A nanobody against the citrate lyase acyl carrier protein

The site on this bacterial target, the citrate lyase acyl carrier protein, posed a problem of mixed chemistry. Small nonpolar patches on its strands and loops lay beside long charged side chains, so a binder had to cover the former while accommodating the latter. Nothing here was measured: both structures and outcomes were computed predictions.

The target sequence: MNIKKQAISGTLLSNDCLVAIEPGDGDIEIQIESIVKDAFGDQIEKAIREKLSEMNIVSCRVKIEDKGALDCTIKARVEVAVNRSYE

The starting nanobody: DVQLVESGGGLVQPGGSLRLSCAASGRSISNDIMGWFRQAPGKAREFVVAIESDGITHDAVSLEGRFTISRDNAKNTVYLQINSLRPEDTAVYYCASVRAVFGSARSEFTFKEYWGQGTLVTVSS

In silico complex, binder last:
């Protein structure tokens, strides 16, 4: 499945995140802003890449603005954004 | 680039209901995440409820489902229905909008937040 359009998911709530996704150029590009980026940036990227792999996405651009979301929350917001991007 | 104006606040009795409106102008909010926050005197601003572009909603668990958000994209307006009002619901209620700005292939995404000025809800007998 390929990302067909731009989509966004999430909330402004503490312990949640905002995720935006759009079509990529043949690879996966992830931009992370997080209040815990220094300590958990690699875990956030890992969670995003794991969910994208699970959904068979090989090309997209993702932006996340994280306010301390759990990995399961991040994965849920990514999945919703991907599903919205299919149309 | 969007202006948000809340209305519908006022004095209500405990146990009553109230519907707040958030009228948006300057841009369509149909693709935005919309939300309501509130701030009681002397307290930090608190998340109440949000609605995503496709109608999925998120609400604060501590508010026990008494707060319901809805959107009417044709009117460019978001509503907050407050039921079973309690004195602790007294606060200024703020509408908020979040959108992603998608630039050229090499430009950075960003999230833009827009906030209204608030409408006061007072709950007292």
């Amino acid at each position: 499945m390929n990302i067909k359009k731009q989509a966004i998911s999430g909330t402004l709530l503490s312990n949640d995140c905002l995720v935006a996704i759009e079509p990529g150029d043949g690879d996966i590009e992830i931009q992370i802003e997080s209040i815990v980026k220094d300590a958990f940036g690699d875990q956030i990227e890992k969670a995003i890449r794991e969910k994208l792999s699970e959904m068979n996405i090989v090309s997209c651009r993702v932006k996340i603005e994280d306010k301390g979301a759990l990995d399961c929350t991040i994965k849920a917001r990514v999945e919703v954004a991907v599903n919205r991007s299919y149309e | 680039d969007v202006q948000l104006v809340e209305s519908g606040g006022g004095l209500v009795q405990p146990g009553g209901s109230l519907r707040l409106s958030c009228a948006a102008s300057g841009r369509s909010i149909s693709n935005d995440i919309m939300g309501w926050f509130r701030q009681a005197p002397g307290k930090a601003r608190e998340f109440v409820v949000a609605i995503e572009s496709d109608g999925i909603t998120h609400d604060a668990v501590s508010l026990e489902g008494r707060f319901t958000i809805s959107r009417d994209n044709a009117k460019n307006t978001v509503y907050l229905q407050i039921n079973s009002l309690r004195p602790e619901d007294t606060a200024v209620y703020y509408c908020a909008s979040v959108r992603a700005v998608f630039g050229s292939a090499r430009s950075e995404f960003t999230f833009k937040e827009y906030w209204g000025q608030g409408t006061l809800v007072t709950v007292s007998s």

Numbering ran sequentially along each chain, without an antibody numbering scheme. Every mutation was in the nanobody, and each step was compared with the parent sequence, the best design up to that point.

Step 1. Two CDR3 mutations came first, Phe102 to Thr and Phe109 to Leu. Both rings had lain against the target's Ala20 and Glu22, with Phe102 also reaching Gln6, and Phe109 reaching Arg61, Val62 and Lys63. The variant scored above the starting design and became the parent sequence. Thr102 hydrogen-bonded to Gln6 and Glu22, while Leu109 kept the ring's packing partners but lost a backbone hydrogen bond to Lys63. A hydroxyl plausibly suited that polar edge, although neither mutation could be credited separately.

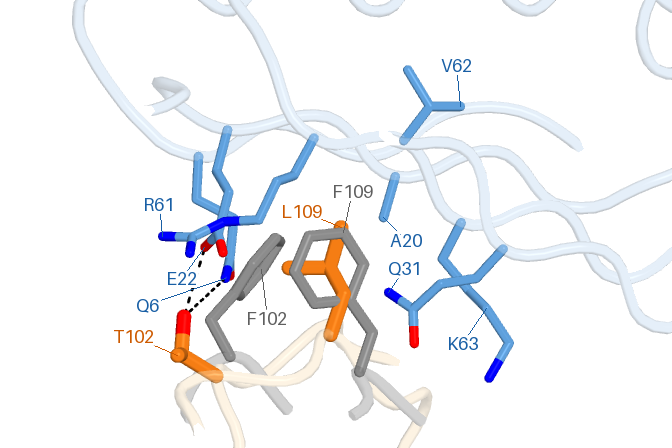
Phe109 to Leu and Phe102 to Thr near Gln6, Ala20, Glu22 and Arg61, with old side chains gray, new ones orange and target residues blue. These views use one predicted model apiece and draw its polar contacts as dashes; some don't hold up in repeat predictions, and the text doesn't count them.

Step 2. Glu108 to Pro replaced a CDR3 residue that only grazed the target's Gln31. The prediction came out about level, and the parent sequence stayed. Proline was equally peripheral, and small gains and losses elsewhere may have cancelled.

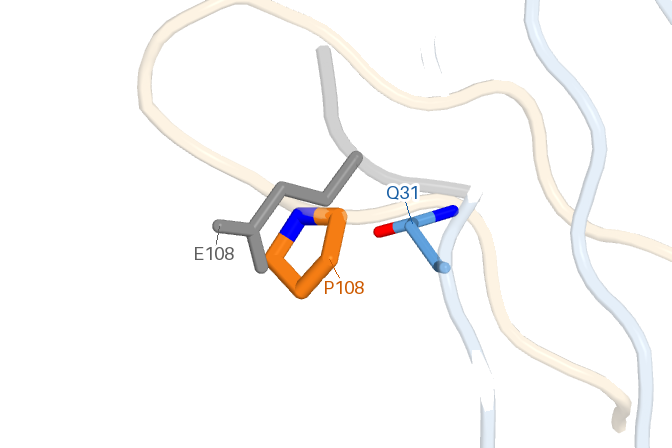
Glu108 to Pro beside the target's Gln31.

Step 3. Ile33 to Thr in CDR1 was combined with Ser53 to Thr and Asp54 to Ser in CDR2, and Leu109 to Arg. Ile33 had covered the target's Ile8, Ser9 and Gly10, Ser53 had brushed Arg84, Asp54 had salt-bridged it, and Leu109 had rested on the strands. The calculation strongly disfavored the variant and placed it in no reliable orientation. Possible causes included the removed salt bridge and a positive charge introduced beside the target's Arg61 and Lys63.

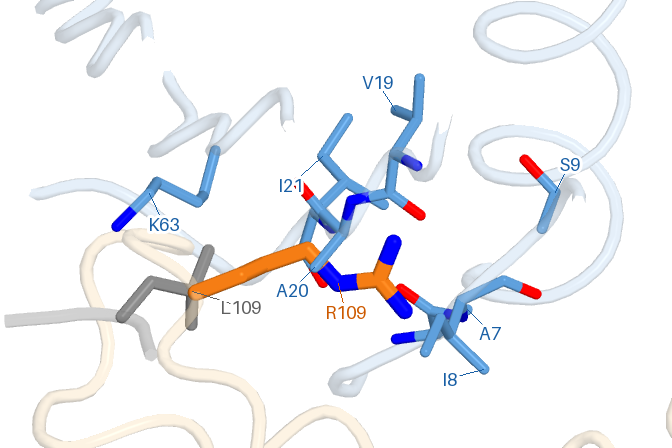
Leu109 to Arg, overlaid on the earlier pose near the target's Val19, Ala20, Ile21 and Lys63.

Step 4. Phe111 to Ile changed a CDR3 ring that lay across the target's Ile8, Leu18, Val19, Ala20, Lys63 and Glu65. This came out ahead in the prediction and was carried forward. Isoleucine retained those partners except Val19, and the binder's Glu108 settled against the target's Gln31. A compact, branched hydrocarbon probably fitted this nonpolar patch more comfortably than a ring.

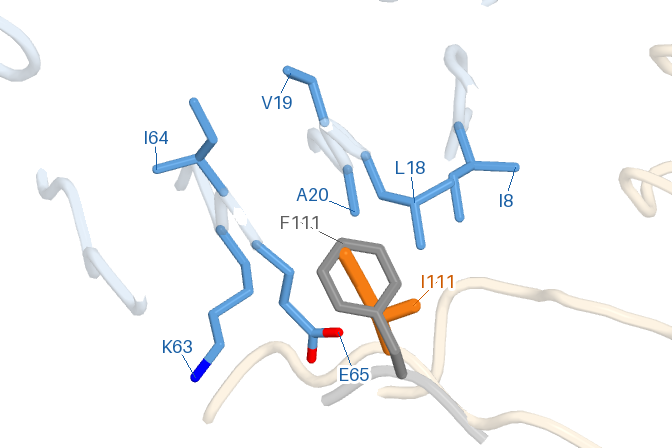
Phe111 to Ile among the target's Ile8, Leu18, Ala20 and Lys63.

Step 5. Ala100 to Thr accompanied Ser107 to Arg, both in CDR3. Ala100 had touched the target's Gln6, whereas Ser107 had no lasting partner. The pair scored below the parent sequence. Thr100 hydrogen-bonded to Gln6 and reached Ile8 and Ala20, but Arg107 sat near the target's Arg61, and the binder's Leu109 lost contact with Arg61 and a backbone hydrogen bond to Gln31. Repulsion between the arginines may have unsettled the loop.

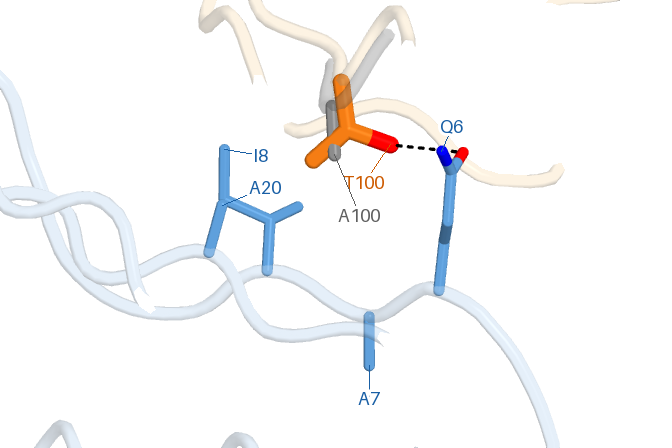
Ala100 to Thr near the target's Gln6, Ile8 and Ala20.

Step 6. Glu108 to Pro was tried again, now with the glutamate resting against the target's Gln31. The calculation favored neither version, so glutamate remained. Proline made the same contact, suggesting that it needed no charge.

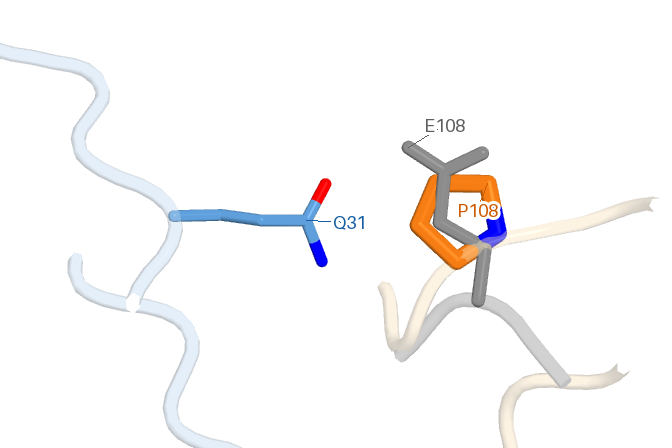
Glu108 to Pro next to the target's Gln31.

Step 7. Asp54 to Arg was paired with Val98 to Ile in CDR3. Asp54 had formed a salt bridge with the target's Arg84, and Val98 had touched Leu12 and Leu18. The variant came out behind in the prediction. Ile98 kept the same partners, while Arg54 paired with the target's Glu87 instead, and the binder's Glu52 lost its hydrogen bond to the target's Gly10 backbone. The new salt bridge may have been a poor trade, though the added bulk of Ile98 could also have mattered.

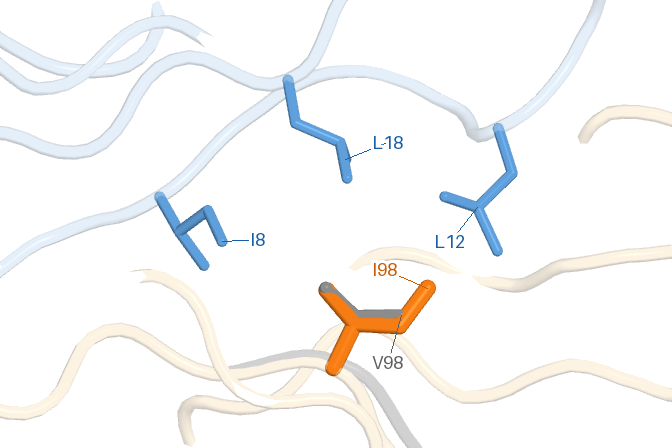
Val98 to Ile near the target's Ile8, Leu12 and Leu18.

Step 8. Lys112 to Arg altered a CDR3 residue with no persistent target partner. It scored about even with the parent sequence and was not kept. Arginine found no partner either, as might be expected of a conservative swap away from the interface.

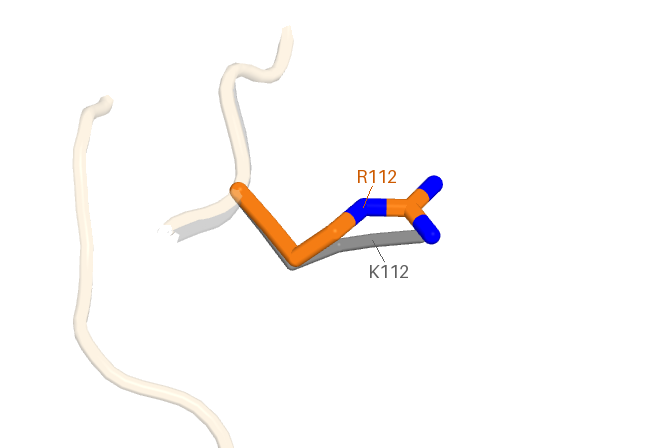
Lys112 to Arg, with no target residue near enough to draw.

Step 9. Leu109 to Tyr came with Ile111 to Thr. Leu109 had spanned the target's strands from Ala20 to Glu22 and from Arg61 to Lys63, and Ile111 had covered the patch around Ile8 and Leu18. The variant scored far below the parent sequence, with no dependable model of the complex. Both mutations brought hydroxyls into nonpolar contacts, where shedding water may have gone uncompensated.

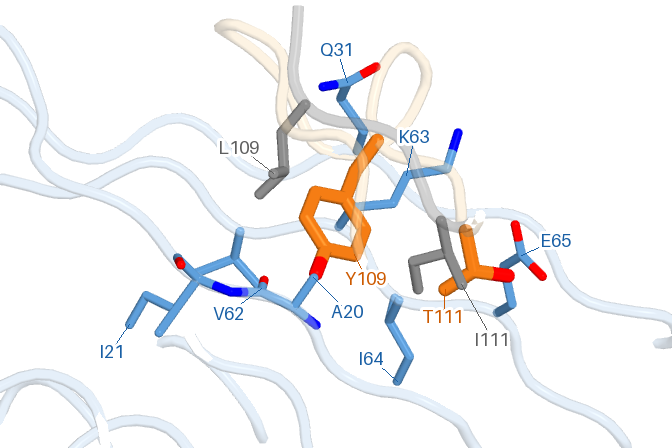
Leu109 to Tyr and Ile111 to Thr, overlaid on the earlier pose near the target's Ala20, Val62 and Lys63.

Step 10. Thr102 to Arg was joined by Ile111 to Phe. Thr102 had hydrogen-bonded to the target's Gln6 and Glu22, and Ile111 had sat against Ile8, Leu18 and Ala20. The prediction put this pair far behind. Arg102 formed a salt bridge with Glu22 but approached the target's Arg61. Phe111 regained Val19, while the binder's Leu109 lost the target's Ala20 and Ile21. Charge repulsion and the reversal of step 4 probably both contributed.

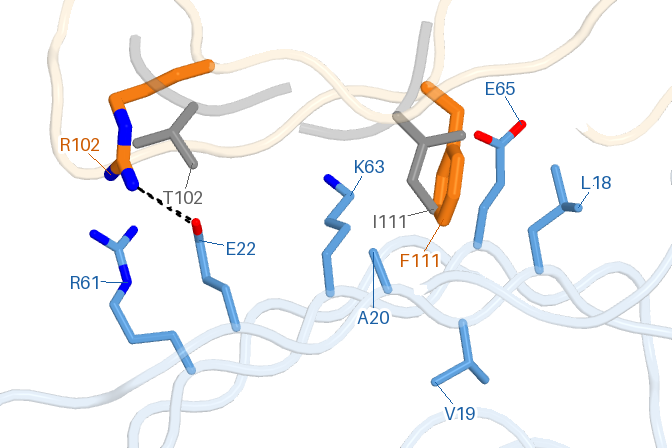
Ile111 to Phe and Thr102 to Arg near the target's Val19, Ala20, Glu22 and Arg61.

Step 11. Glu52 to Tyr in CDR2 arrived with Ala100 to Tyr, Thr102 to Tyr and Leu109 to Ile. Glu52 had bonded to the target's Arg84 and Gly10 backbone, Ala100 and Thr102 had met Gln6, and Leu109 had bridged the strands. The combination was heavily disfavored by the calculation, and its placement was uncertain. Crowding by the new rings or loss of the acid could have been responsible.

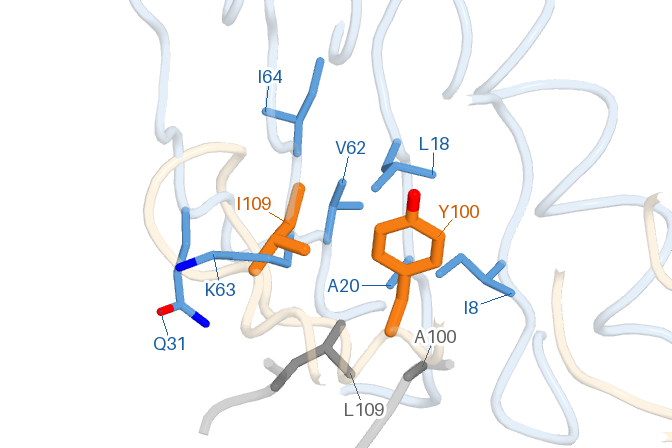
Leu109 to Ile and Ala100 to Tyr, overlaid on the earlier pose near the target's Ile8, Ala20 and Val62.

Step 12. Ile111 to Trp stood alone, at the position covering the target's Ile8, Leu18 and Ala20. It came out far behind in the prediction, without a trustworthy binding arrangement. Since isoleucine had already outscored phenylalanine, the still larger indole probably exceeded the available room.

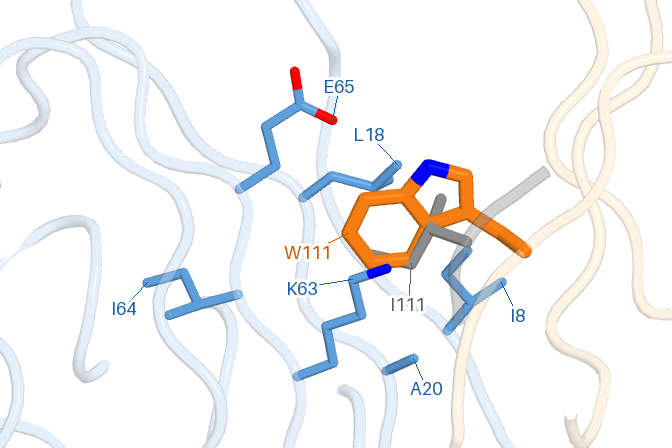
Ile111 to Trp near the target's Ile8, Leu18, Ala20 and Lys63.

Step 13. Glu52 to Asp shortened the acid that met the target's Arg84 and Gly10, while Leu109 to Ser shortened the side chain lying on Ala20, Ile21 and Val62. Together they scored far below the parent sequence, and no convincing complex emerged. Lost nonpolar packing was a plausible cause, but this step could not separate the mutations.

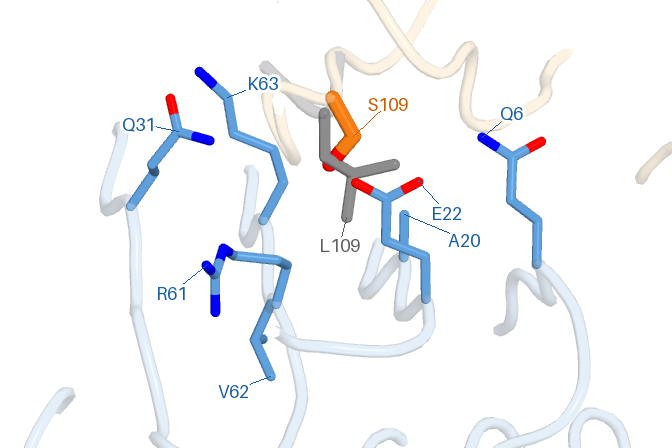
Leu109 to Ser, overlaid on the earlier pose near the target's Ala20, Glu22, Arg61 and Val62.

Step 14. The mutations were Ser53 to Asn, Thr102 to Met, Leu109 to Phe and Ile111 to Val. Ser53 had skimmed the target's Arg84, Thr102 had bonded to Gln6 and Glu22, and Leu109 and Ile111 had flanked Ala20. The calculation strongly disfavored the set and left its orientation unresolved. Removing the threonine hydroxyl while resizing both hydrophobic residues may have spoiled the fit of CDR3.

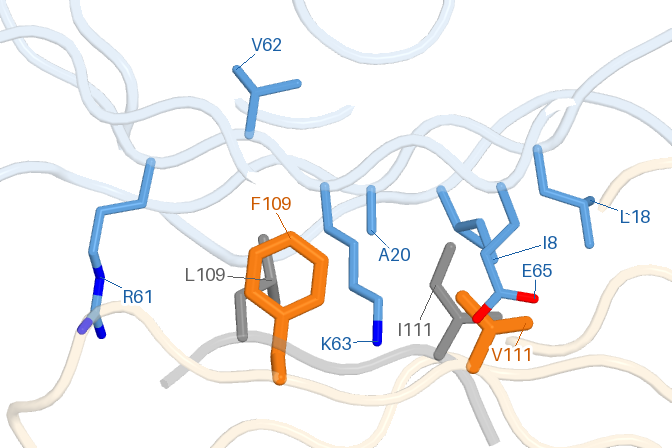
Leu109 to Phe and Ile111 to Val near the target's Leu18, Ala20, Val62 and Lys63.

Step 15. Leu109 to Ile was made singly, where leucine lay across the target's Ala20, Ile21, Val62 and their neighbors. The isomer scored below the parent sequence. It kept all of leucine's partners, and only the binder's Glu108 lost its contact with the target's Gln31. The contacts explained little, though branching nearer the backbone may have strained the loop.

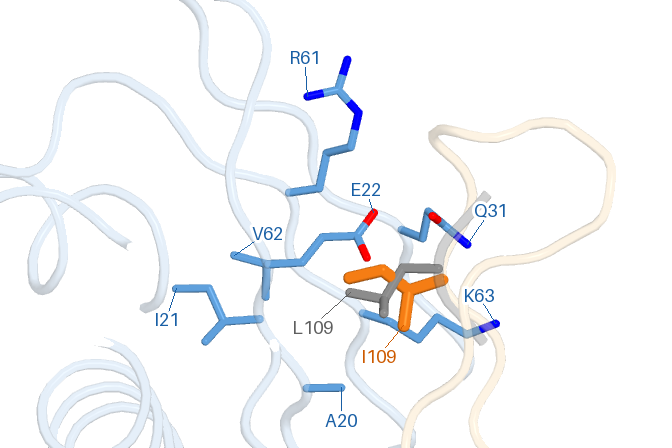
Leu109 to Ile among the target's Ala20, Ile21, Gln31 and Val62.

Step 16. Leu109 to Ser was next made by itself, at the same contact around the target's Ala20 and Val62. It fell far behind in the prediction, with no credible placement on the target. Serine was presumably too small and polar to cover the strands, and this mutation sufficed to account for step 13.

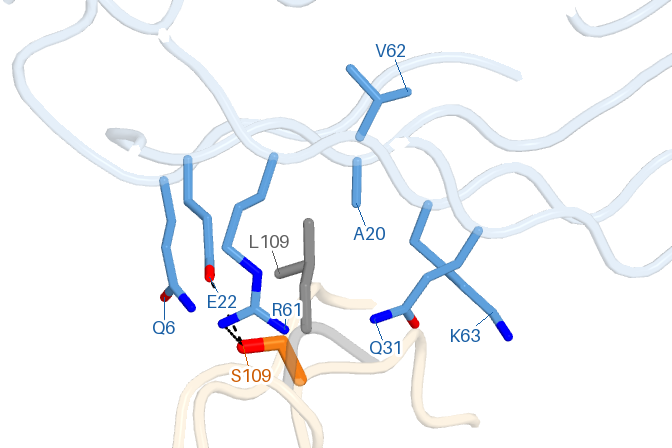
Leu109 to Ser near the target's Ala20, Glu22, Val62 and Lys63.

Step 17. Glu52 to Asp and Ser53 to Arg were combined with Glu108 to Pro and Thr110 to Glu in CDR3. Glu52 had engaged the target's Arg84 and Gly10, Ser53 had grazed Arg84, Glu108 had touched Gln31, and Thr110 had lacked a stable partner. The calculation favored this variant, which became the parent sequence. Asp52 kept the Arg84 salt bridge but lost Gly10. Arg53 paired with the target's Glu87 despite lying near Lys5 and Arg84, Pro108 leaned on Arg61, and Glu110 paired with Lys63. Unlike step 7, this reached Glu87 without sacrificing the binder's Asp54. The added salt bridges probably helped, although no mutation's share was isolated.

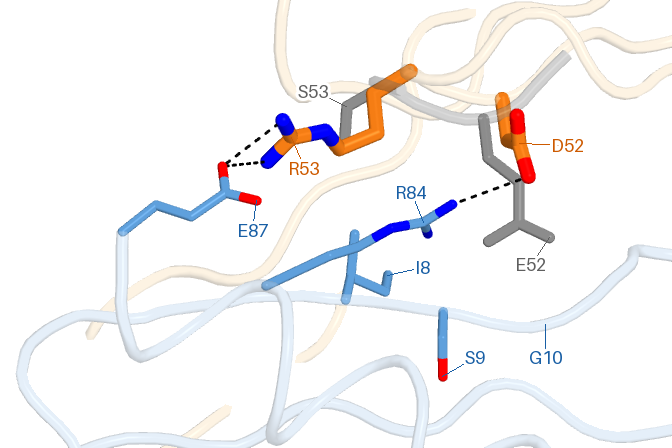
Glu52 to Asp and Ser53 to Arg near the target's Gly10, Arg84 and Glu87.

Step 18. Pro108 to Glu and Ile111 to Phe restored starting residues where proline had met the target's Arg61 and isoleucine had covered Ile8, Leu18 and Ala20. The result scored far below the parent sequence. Glu108 only brushed the target's Gln31, the binder's Ser107 lost its hydrogen bond to that residue, and Phe111 again reached Val19. Step 4 made the ring the likelier cause, though proline may have mattered in this newer context.

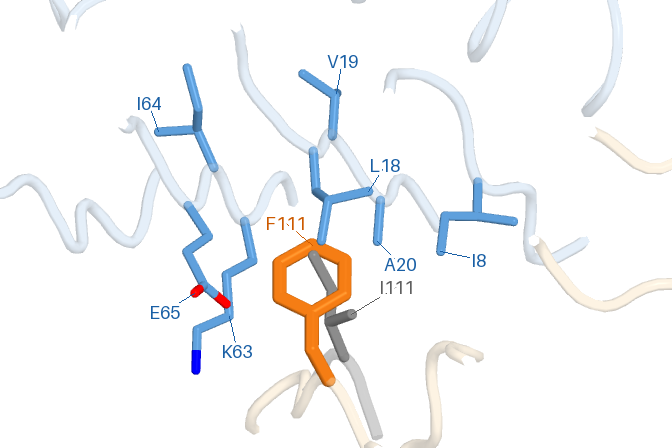
Ile111 to Phe near the target's Ile8, Leu18, Val19 and Ala20.

Step 19. Asp52 to Glu and Arg53 to Ser came with Ser107 to Gly and Pro108 to Glu. The old residues had engaged the target's Arg84, Glu87, Gln31 and Arg61, respectively. This variant came out behind in the prediction. Glu52 recovered the hydrogen bond to the target's Gly10, but the Glu87 salt bridge and Ser107's hydrogen bond disappeared. Those losses, perhaps with a more flexible CDR3, apparently outweighed the recovery.

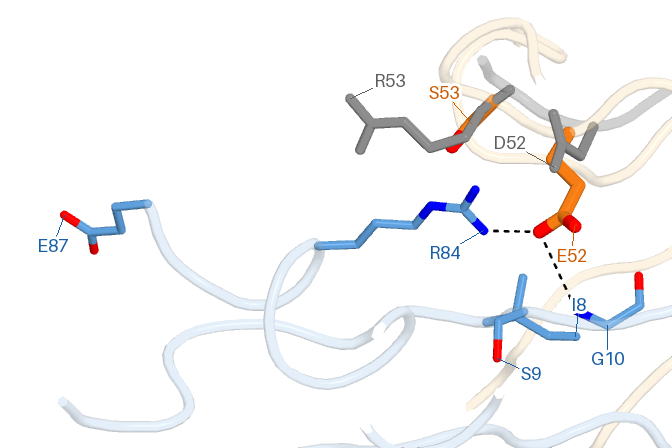
Asp52 to Glu and Arg53 to Ser near the target's Gly10, Arg84 and Glu87.

The best design was that of step 17, which also carried the mutations of steps 1 and 4. It scored far above the starting nanobody and had a confidently predicted interface.

The final sequence: DVQLVESGGGLVQPGGSLRLSCAASGRSISNDIMGWFRQAPGKAREFVVAIDRDGITHDAVSLEGRFTISRDNAKNTVYLQINSLRPEDTAVYYCASVRAVTGSARSPLEIKEYWGQGTLVTVSS

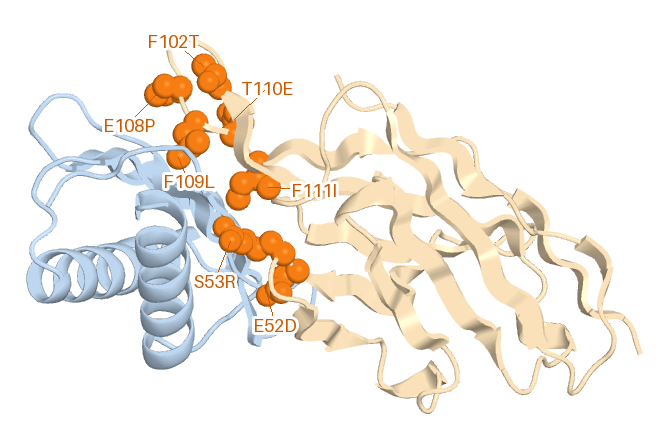
The final complex, with the target pale blue, the binder pale orange and side chains differing from the start as orange spheres.

For this target, the predictions favored medium-sized aliphatic side chains on the strands: the binder's Leu109 over the target's Ala20, Ile21 and Val62, and its Ile111 over Ile8, Leu18 and Ala20. These had the clearest support from single mutations. The framework's Phe37 and Phe47, never varied, covered the target's loop at Leu12 and Leu13.

Around that core, the favored design used polar partners, supported only by combined mutations. The binder's Thr102 and Ser107 hydrogen-bonded to the target's Gln6 and Gln31, its Asp52 and Asp54 paired with Arg84, its Arg53 with Glu87, and its Glu110 with Lys63. The calculations argued against aromatic bulk at binder position 111 and against serine or isoleucine at 109. More tentatively, they argued against giving up the acid at 54 or placing arginine near the target's Arg61.